How does an antibody hold on to a surface crowded with carboxylates? Acidic side chains are comfortable in water, and a binder that covers them has to replace the hydrogen bonds it takes away. That was the problem posed by our target, the N-terminal domain of a glutathione S-transferase from Halogranum, where the site ran from the end of a helix through an acidic loop and onto a strand.

Here is the target sequence: MSDDEPTITLYRLQACPYCERVVRKLQECDVDYRSRFVEPMHSDRNVVKRISGKRSVPAIEDHSTGVTMSESANIVDYLEKTYGGAA

And here is the starting design, an antibody Fv: VH: QVQLVQSGGGVVQPRRSLRLSCAASGFTFSDAAMHWVRQAPGKGLEWVAVIMWSGITKYYADSVKGRFTVSRDNSKNTLYLQMNSLRAEDTSVYYCARLKYTLDEDGRVLRMFDTWGQGTLVTVSS VL: QPVLTQPPSASGSPGQRVTISCSGSSSNIGSNGVNWYQQLPGTAPKLLIYSNNRRASGVPDRFSGSKSGTSASLAISGLQSEDEAVYYCAARDSIRRSVWVFGGGTKLTVL

Modelled complex:
């Protein structure tokens, strides 16, 4: 049951330095997550717009808290506050 | 080729200290979580400690907490285990291991100890 | 005491099928992928299976794994003398993320 839904979905691009910062933080906190690679064209990212209010990546959806957000600095701060340490 | 080469170890008296080293090659060391796992003679594997890629986040098994310190030097691609206040029950072969992260076809993270060092024997006896 | 429970031994004749069980809890096997490690005498452990049923590179397809609830199983078909080893299951703990737990190991003897 819970194996079908990770704690966090990360919307990202390949070779995106800001996305990699979020991945590193997810790994540091050892949070279970899924990466969804979105369309390279900013205009084609309707799903990201719907969850975060912006078409930019990285963006996350936290399925355990209901939080959604974008901007790598915001996401890193959120992950640290929510999952920092062994939780 | 991914490789972990261990050094250190030996015979030491109780309450003394020893530092183990694990030199990494063939991968980007600073991107990996590194673990220590030990095996007492004739016994099974026991997880000991982890240090995350940044060197900041560390966790220990209850049996070693307060006595062992894991550390890493990312500029030297080397993992360390400082073992203080050694006890007879710490006698073991100590392995370093890399925890690899990969994504499955659905983007879910998968974790496995894909690379192990050769092991280092520590014997604590009087 | 190992957190994951395995039988201490198993045996089979060449060509036969052997299964090795691993029992845990909802916080480890129930919530996380199970890995299996093979340890040949005098050597370091080697990854055999990850994520319940995925074979590591170079592992023959006669090795297979499965998970149901809080239990996992390693199956070895077409048993060969070189399969004589100790087999360990392992899983991450969901409550104390980053902590790993191992089974006590199953010594497989090929008759």
């Amino acid at each position: 049951m819970s194996d079908d839904e990770p704690t966090i979905t990360l919307y990202r691009l390949q070779a995106c330095p800001y996305c990699e910062r979020v991945v590193r933080k997810l790994q540091e906190c050892d949070v279970d997550y899924r990466s969804r690679f979105v369309e390279p064209m900013h205009s084609d990212r309707n799903v990201v717009k719907r969850i975060s209010g912006k078409r930019s990546v990285p963006a996350i959806e936290d399925h355990s808290t209901g939080v959604t957000m974008s901007e790598s600095a915001n996401i890193v701060d959120y992950l640290e506050k929510t999952y920092g340490g062994a939780a | 080729q991914v490789q972990l080469v261990q050094s250190g170890g030996g015979v030491v008296q109780p309450r003394r200290s020893l530092r183990l080293s694990c030199a990494a090659s063939g991968f980007t060391f600073s991107d990996a979580a590194m673990h220590w796992v030990r095996q007492a003679p004739g016994k099974g594997l026991e997880w000991v400690a982890v240090i995350m890629w940044s060197g900041i986040t560390k966790y220990y098994a209850d049996s070693v907490k307060g006595r062992f310190t894991v550390s890493r030097d990312n500029s030297k691609n080397t993992l360390y285990l400082q073992m203080n206040s050694l006890r007879a029950e710490d006698t073991s072969v100590y392995y370093c291991a890399r925890l690899k992260y990969t994504l499955d076809e659905d983007g879910r993270v998968l974790r496995m100890f894909d690379t192990w060092g050769q092991g280092t024997l520590v014997t604590v006896s009087s | 005491q190992p957190v994951l429970t395995q039988p201490p031994s198993a045996s089979g004749s060449p060509g036969q099928r052997v299964t090795i069980s691993c029992s845990g809890s909802s916080s480890n096997i129930g919530s996380n992928g199970v890995n299996w490690y093979q340890q040949l005498p005098g050597t370091a452990p080697k990854l055999l299976i990850y994520s319940n049923n995925r074979r590591a590179s170079g592992v023959p397809d006669r090795f297979s794994g499965s998970k149901s609830g809080t239990s996992a199983s390693l199956a070895i078909s077409g048993l060969q003398s070189e399969d004589e080893a100790v087999y360990y299951c392992a899983a991450r703990d969901s409550i104390r993320r980053s902590v790993w737990v191992f089974g006590g190991g199953t010594k497989l003897t090929v008759l």

Every structure and outcome I describe was computed, with no affinity measurement behind it. Numbering runs sequentially along each chain. Antibody residues carry the label VH or VL, and unlabelled residues belong to the target.

In the starting model, CDR-H2 lay against Arg24 and Glu28 on the helix, with VH Tyr59 reaching the C-terminal tail. CDR-H3 made backbone hydrogen bonds with Tyr33 and Ser35 on the strand. Between them, VH Tyr101, VH Arg111, VL Arg92, VL Arg97 and VL Ser98 converged on Asp30. A script chose the mutations, and each variant was built on the best design so far.

For this binder, VH p.Ser54Asp was predicted to be roughly neutral for binding. The serine, in CDR-H2, had hydrogen-bonded to Glu28, whereas the aspartate put a like charge beside it. VH Thr57 also let go of Glu28, and VH Tyr101 lost its bond to Asp30. A new hydrogen bond from the VH Asp31 backbone to Arg24 may have offset those losses. The starting design stayed in place.

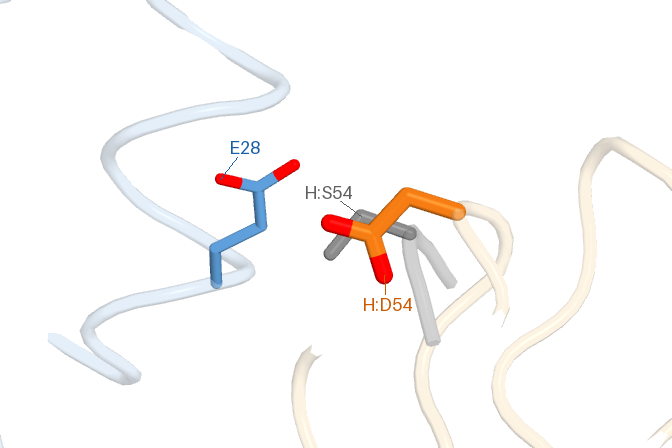
VH p.Ser54Asp beside Glu28, with the old side chain in gray, the new one in orange and the target's residues in blue. In every panel, a dashed line is a polar contact in that particular model; the text counts only contacts that most of the models share.

With VH p.Ser54Leu/VL p.Ser98Thr, predicted binding deteriorated sharply relative to the best design so far. The serines had bonded to Glu28 and, from CDR-L3, to Asp30. Leucine has no hydroxyl to offer, while threonine keeps one but adds a methyl branch. The variant could not be placed reliably on the target, so I cannot say which change mattered, and it was dropped.

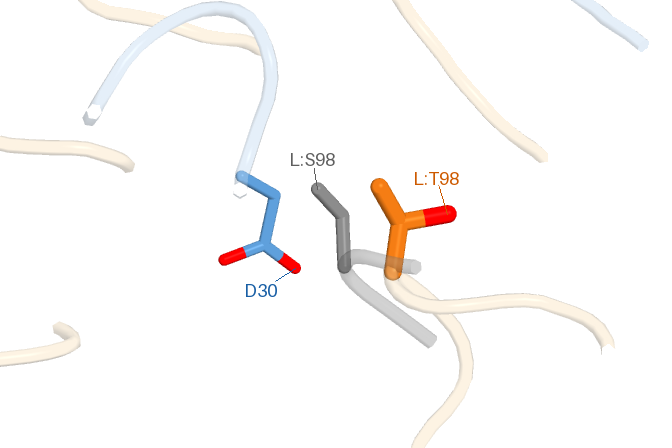
VL p.Ser98Thr, shown with Asp30.

The VL p.Gly30Arg/p.Arg92Ala variant was predicted to be a much weaker binder. VL Gly30, in CDR-L1, had only grazed Asp3, but VL Arg92, in CDR-L3, had held Asp30 by a salt bridge and a hydrogen bond to its backbone. Alanine could do neither, and an arginine added elsewhere was perhaps no substitute. With no trustworthy model, that remained an inference, and neither mutation was kept.

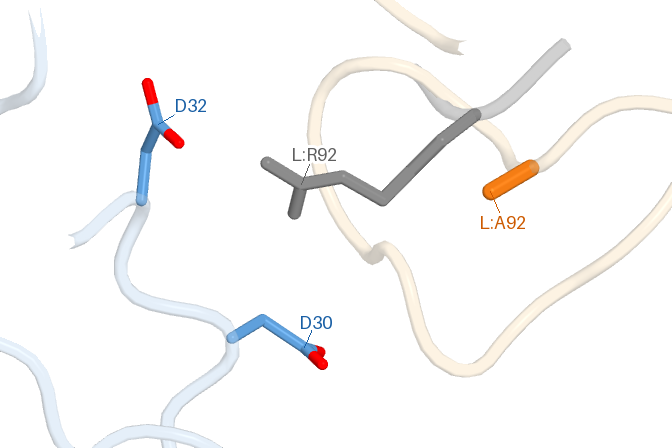
VL p.Arg92Ala, shown with Asp30 and Asp32.

VH p.Ser54Asn/VL p.Ser98Gln left the antibody a far weaker binder in the prediction. Both amides can donate hydrogen bonds, as the serines had to Glu28 and Asp30, but they need more room and reach farther. No dependable pose emerged, and the pair was set aside. Since VH position 54 had tolerated the similarly sized aspartate, I suspected VL position 98, although it was never changed alone.

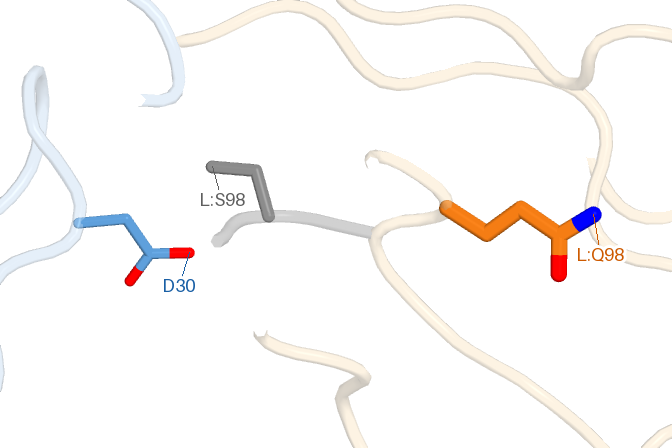
VL p.Ser98Gln near Asp30, with the variant superimposed on the earlier design's pose.

VH p.Gly107Glu hindered predicted binding severely. This CDR-H3 glycine had made a backbone-to-backbone hydrogen bond with Ser35, which glutamate could in principle have preserved. A carboxylate may have been costly to desolvate against the strand, but the pose was too uncertain for contacts to explain the result. The glycine stayed.

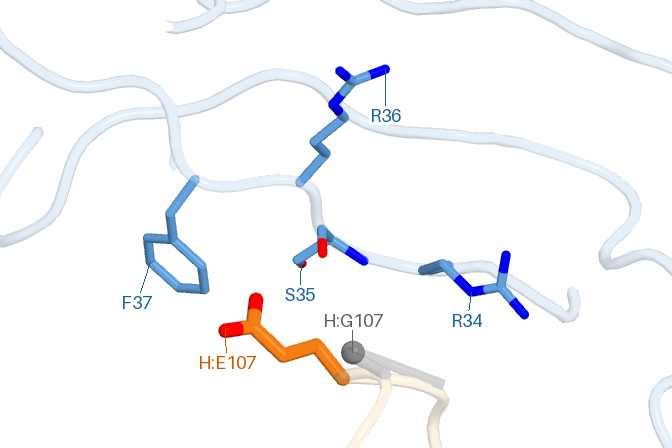
VH p.Gly107Glu alongside Arg34, Ser35, Arg36 and Phe37.

For VH p.Tyr59Phe/p.Gly107Met, predicted binding deteriorated. VH Tyr59 had rested on Gly85 and Ala86 and hydrogen-bonded to the Ala86 backbone, and phenylalanine kept the ring without the hydroxyl. Methionine added a long, flexible side chain at the position paired with Ser35. The model was too doubtful to separate their effects, and we carried neither forward.

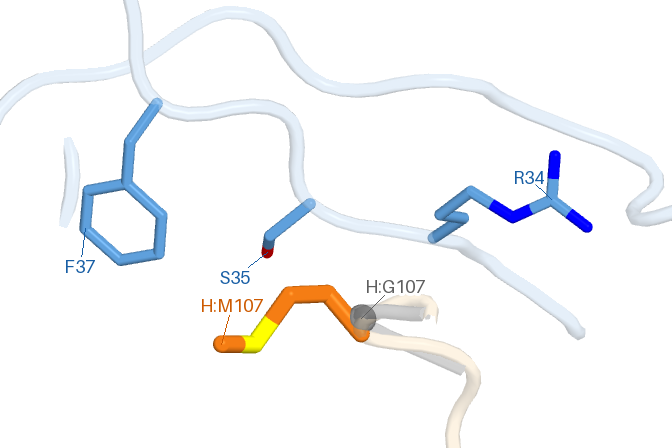
VH p.Gly107Met, shown with Arg34, Ser35 and Phe37.

The VH p.Tyr59Met/VL p.Arg92Phe variant, set against the best design so far, was a far weaker binder by prediction. It gave up both the phenol that had met the target's tail and a positive charge that had met Asp30. Replacing polar partners with hydrophobic groups plausibly hurt at either place, but no convincing complex was found. We still had the starting design.

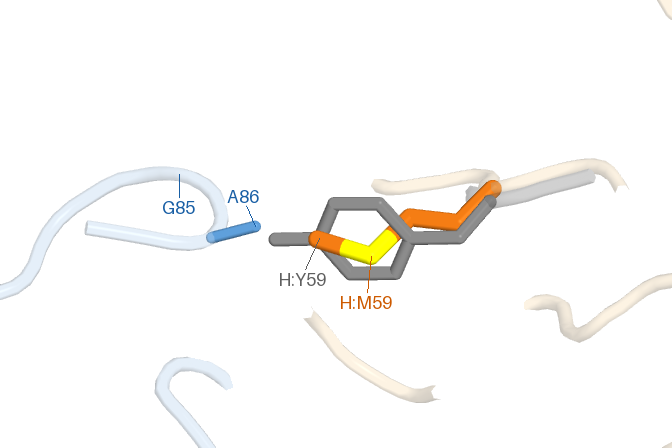
VH p.Tyr59Met near Gly85 and Ala86, with the variant overlaid on the earlier design's pose.

VH p.Trp53Glu/p.Leu103Glu made the antibody a stronger predicted binder. In CDR-H3, the leucine had hardly reached Ser35 and Phe37, whereas VH Glu103 formed a salt bridge with Arg12 and a hydrogen bond to Ser35. In CDR-H2, the tryptophan's packing and hydrogen bond at Arg24 gave way to packing on Gln27 and a backbone hydrogen bond to Glu28, with the two carboxylates uncomfortably close.

Elsewhere, VH Tyr101 gained a bond to the Gln27 backbone, while VH Thr57 lost its side-chain hold on Glu28 and VH Tyr59 its bond to Ala86. The new salt bridge was a tempting explanation, but the mutations came together and neither could claim the credit. This pair became the best design so far.

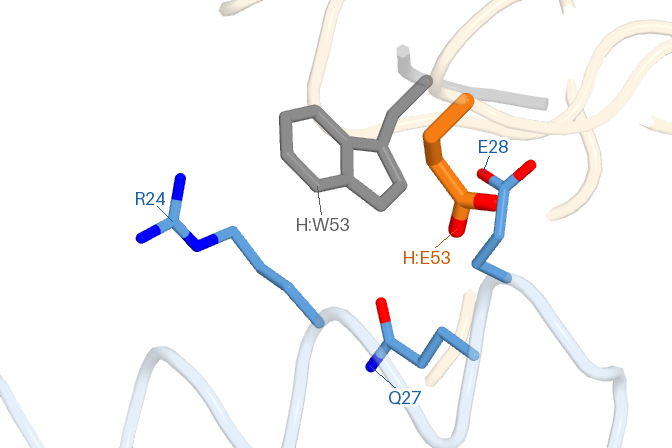
VH p.Trp53Glu among Arg24, Gln27 and Glu28.

For this binder, VH p.Arg108Lys/VL p.Arg97Gln was expected to hinder binding greatly. VH Arg108, in CDR-H3, had lain against Arg34 despite their like charges, and the lysine instead bonded to the Asp4 backbone. VL Arg97 had bonded to the backbones of both Cys29 and Tyr83; glutamine kept the Cys29 bond and leaned on Asp30, but lost Tyr83. The VH Glu103 salt bridge and the bond from VH Tyr101 to Asp30 also disappeared. Arginine's broad guanidinium may have been hard to replace, and the variant was discarded.

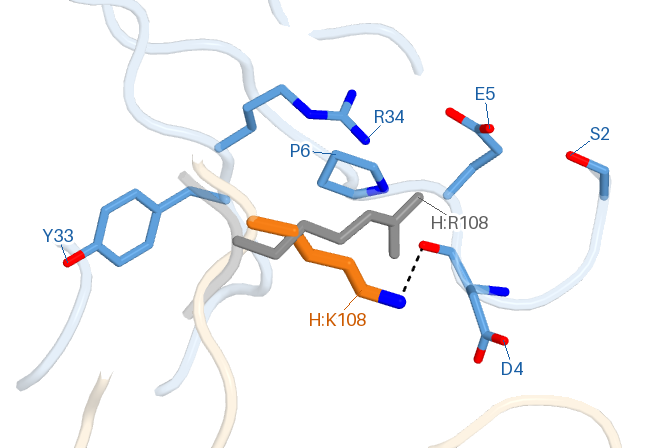
VH p.Arg108Lys, with Asp4, Glu5, Pro6 and Arg34 among the target residues drawn.

With VH p.Arg111Glu/VL p.Arg92Asn, computed binding fell steeply. Both arginines had formed salt bridges with Asp30 and Asp32. One charge was now reversed and the other removed, so those aspartates would presumably have faced repulsion where they had found partners. The prediction settled on no credible arrangement, and we kept the arginines.

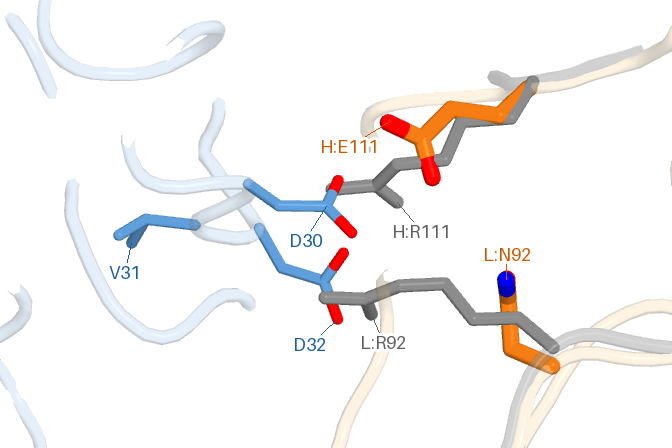
VH p.Arg111Glu/VL p.Arg92Asn near Asp30, Val31 and Asp32, with the variant placed on the earlier design's pose.

The VH p.Glu53Val/p.Arg111Leu variant came out as a much weaker predicted binder. Valine removed the like charge next to Glu28, which might have seemed a relief, but leucine could not replace the salt bridges to Asp30 and Asp32. I inferred that the lost arginine was the likelier cause, though the pose was unreliable and the changes were not separated. Neither was retained.

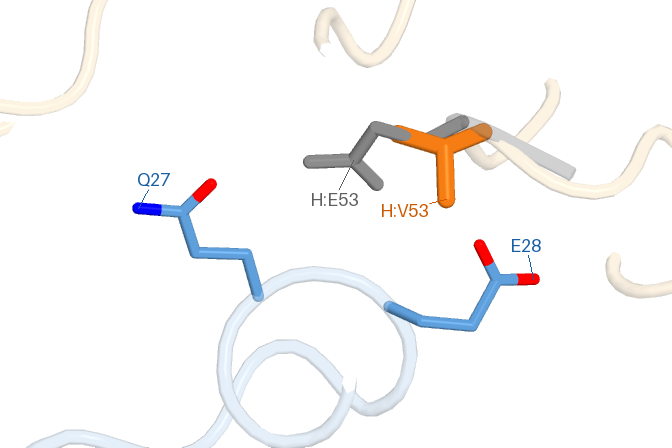
VH p.Glu53Val near Gln27 and Glu28, with the variant superimposed on the earlier design's pose.

VH p.Val109Tyr left the antibody a weaker binder in the calculation. This CDR-H3 valine had packed against Asp32 and Tyr33 while pairing with the Tyr33 backbone. Tyrosine preserved the Tyr33 contacts but traded Asp32 for Gln27. Meanwhile, VH Glu53 came off Gln27, and VH Tyr101 lost its bonds to Gln27 and Asp30. The larger ring apparently crowded its neighbours, so the valine stayed.

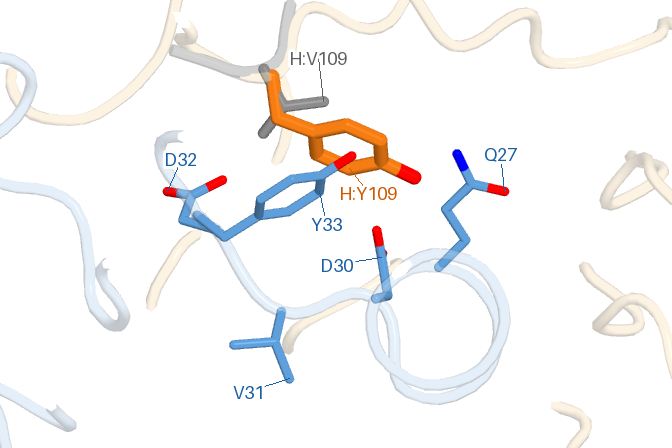
VH p.Val109Tyr, shown with Gln27, Asp30, Asp32 and Tyr33.

VH p.Met52Lys helped predicted binding. The methionine, in CDR-H2, had simply packed against Glu28 and Asp30. Lysine still lay along Glu28, and it added a salt bridge to Asp30 and a hydrogen bond to the Gln27 backbone. Its long aliphatic stem and charged tip seemed well matched to this acidic patch. VH Thr57 and VH Tyr59 regained their hydrogen bonds, and VH Glu53 drew away from Gln27 and Glu28, easing the like-charge contact. This became the best design so far.

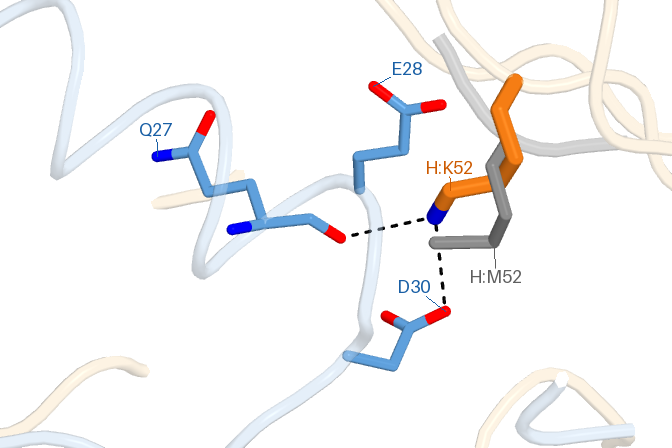
VH p.Met52Lys among Gln27, Glu28 and Asp30.

For VH p.Tyr59Trp/p.Arg108Asp, predicted binding deteriorated badly. The tyrosine had covered Gly85 through Ala87 and bonded to the Ala86 backbone, while the arginine had bonded to the backbones of Asp3 and Asp4 and packed on Asp4 through Pro6. Tryptophan brought more bulk and no hydroxyl, and aspartate put a negative charge by the acidic N-terminus. Either could have been responsible, no firm pose was available to decide, and the pair was dropped.

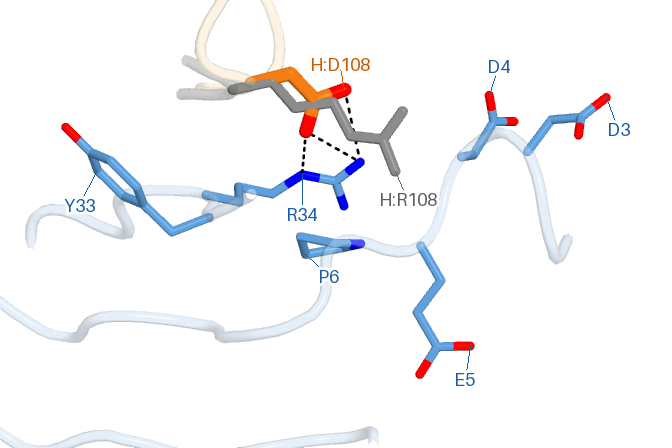
VH p.Arg108Asp, shown with Asp3, Asp4, Glu5, Pro6 and Arg34.

The VH p.Glu53Tyr/p.Gly107Leu variant was predicted to be a stronger binder than the best design so far. The glutamate had been only brushing Gln27 and Glu28, whereas tyrosine packed on Arg24, as the original tryptophan had. Leucine kept the glycine's backbone bond with Ser35 and added packing against Ser35 and Phe37, so this position did have room for a side chain. VH Lys52 lost its bond to Gln27. Added surface contact at either site could have explained the gain, and both mutations were kept.

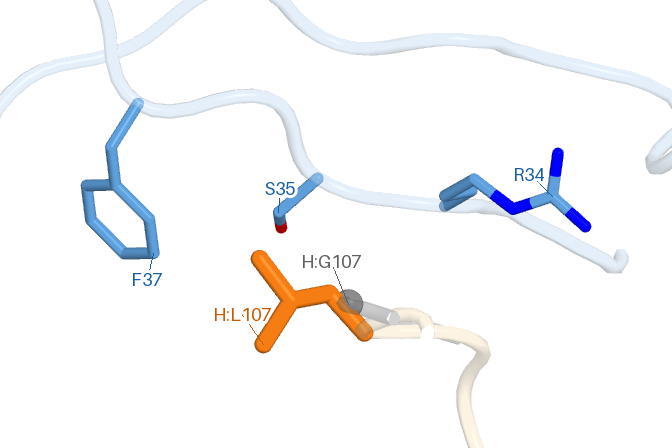
VH p.Gly107Leu alongside Arg34, Ser35 and Phe37.

That variant was the best overall. It differed from the start by VH p.Met52Lys/p.Trp53Tyr/p.Leu103Glu/p.Gly107Leu, with VL unchanged, and it was predicted to bind far more strongly, with a confidently modelled interface. The salt bridge from VH Glu103 to Arg12 no longer appeared, so its lasting value was uncertain.

Here is its sequence: VH: QVQLVQSGGGVVQPRRSLRLSCAASGFTFSDAAMHWVRQAPGKGLEWVAVIKYSGITKYYADSVKGRFTVSRDNSKNTLYLQMNSLRAEDTSVYYCARLKYTEDEDLRVLRMFDTWGQGTLVTVSS VL: QPVLTQPPSASGSPGQRVTISCSGSSSNIGSNGVNWYQQLPGTAPKLLIYSNNRRASGVPDRFSGSKSGTSASLAISGLQSEDEAVYYCAARDSIRRSVWVFGGGTKLTVL

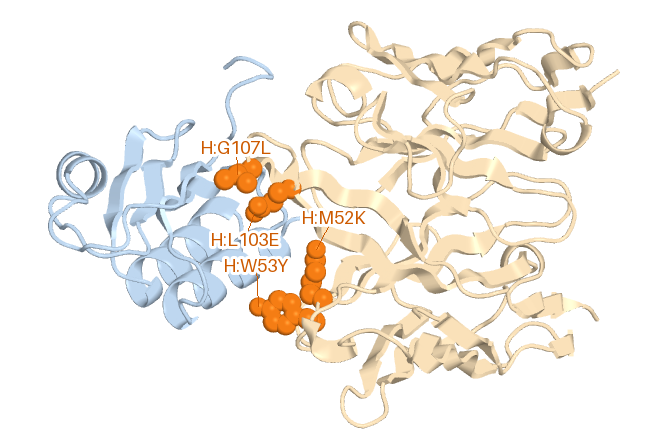
The whole final complex, with the target in pale blue, the binder in pale orange and the side chains that differ from the start as orange spheres.

So what did this target want? Above all, the predictions favored positive charges and hydrogen-bond donors around Asp30: lysine at VH 52, arginines at VH 111 and VL 92, tyrosine at VH 101 and serine at VL 98. Of these, only the lysine was tested alone. Along the strand, they favored backbone pairing with Tyr33 and Ser35, with compact valine at VH 109 and leucine at VH 107 reaching Phe37. At the edges, the preferred design had an aromatic ring at VH 53 against Arg24, tyrosine at VH 59 on the tail, and arginines at VH 108 and VL 97 bonding to the target's backbone.

The predictions argued against glutamate at VH 107, a bulky ring at VH 109, and any of the paired changes that removed an interface arginine or replaced VH Tyr59 or VL Ser98. They favored meeting the acidic centre with complementary charge and filling out the packing around it.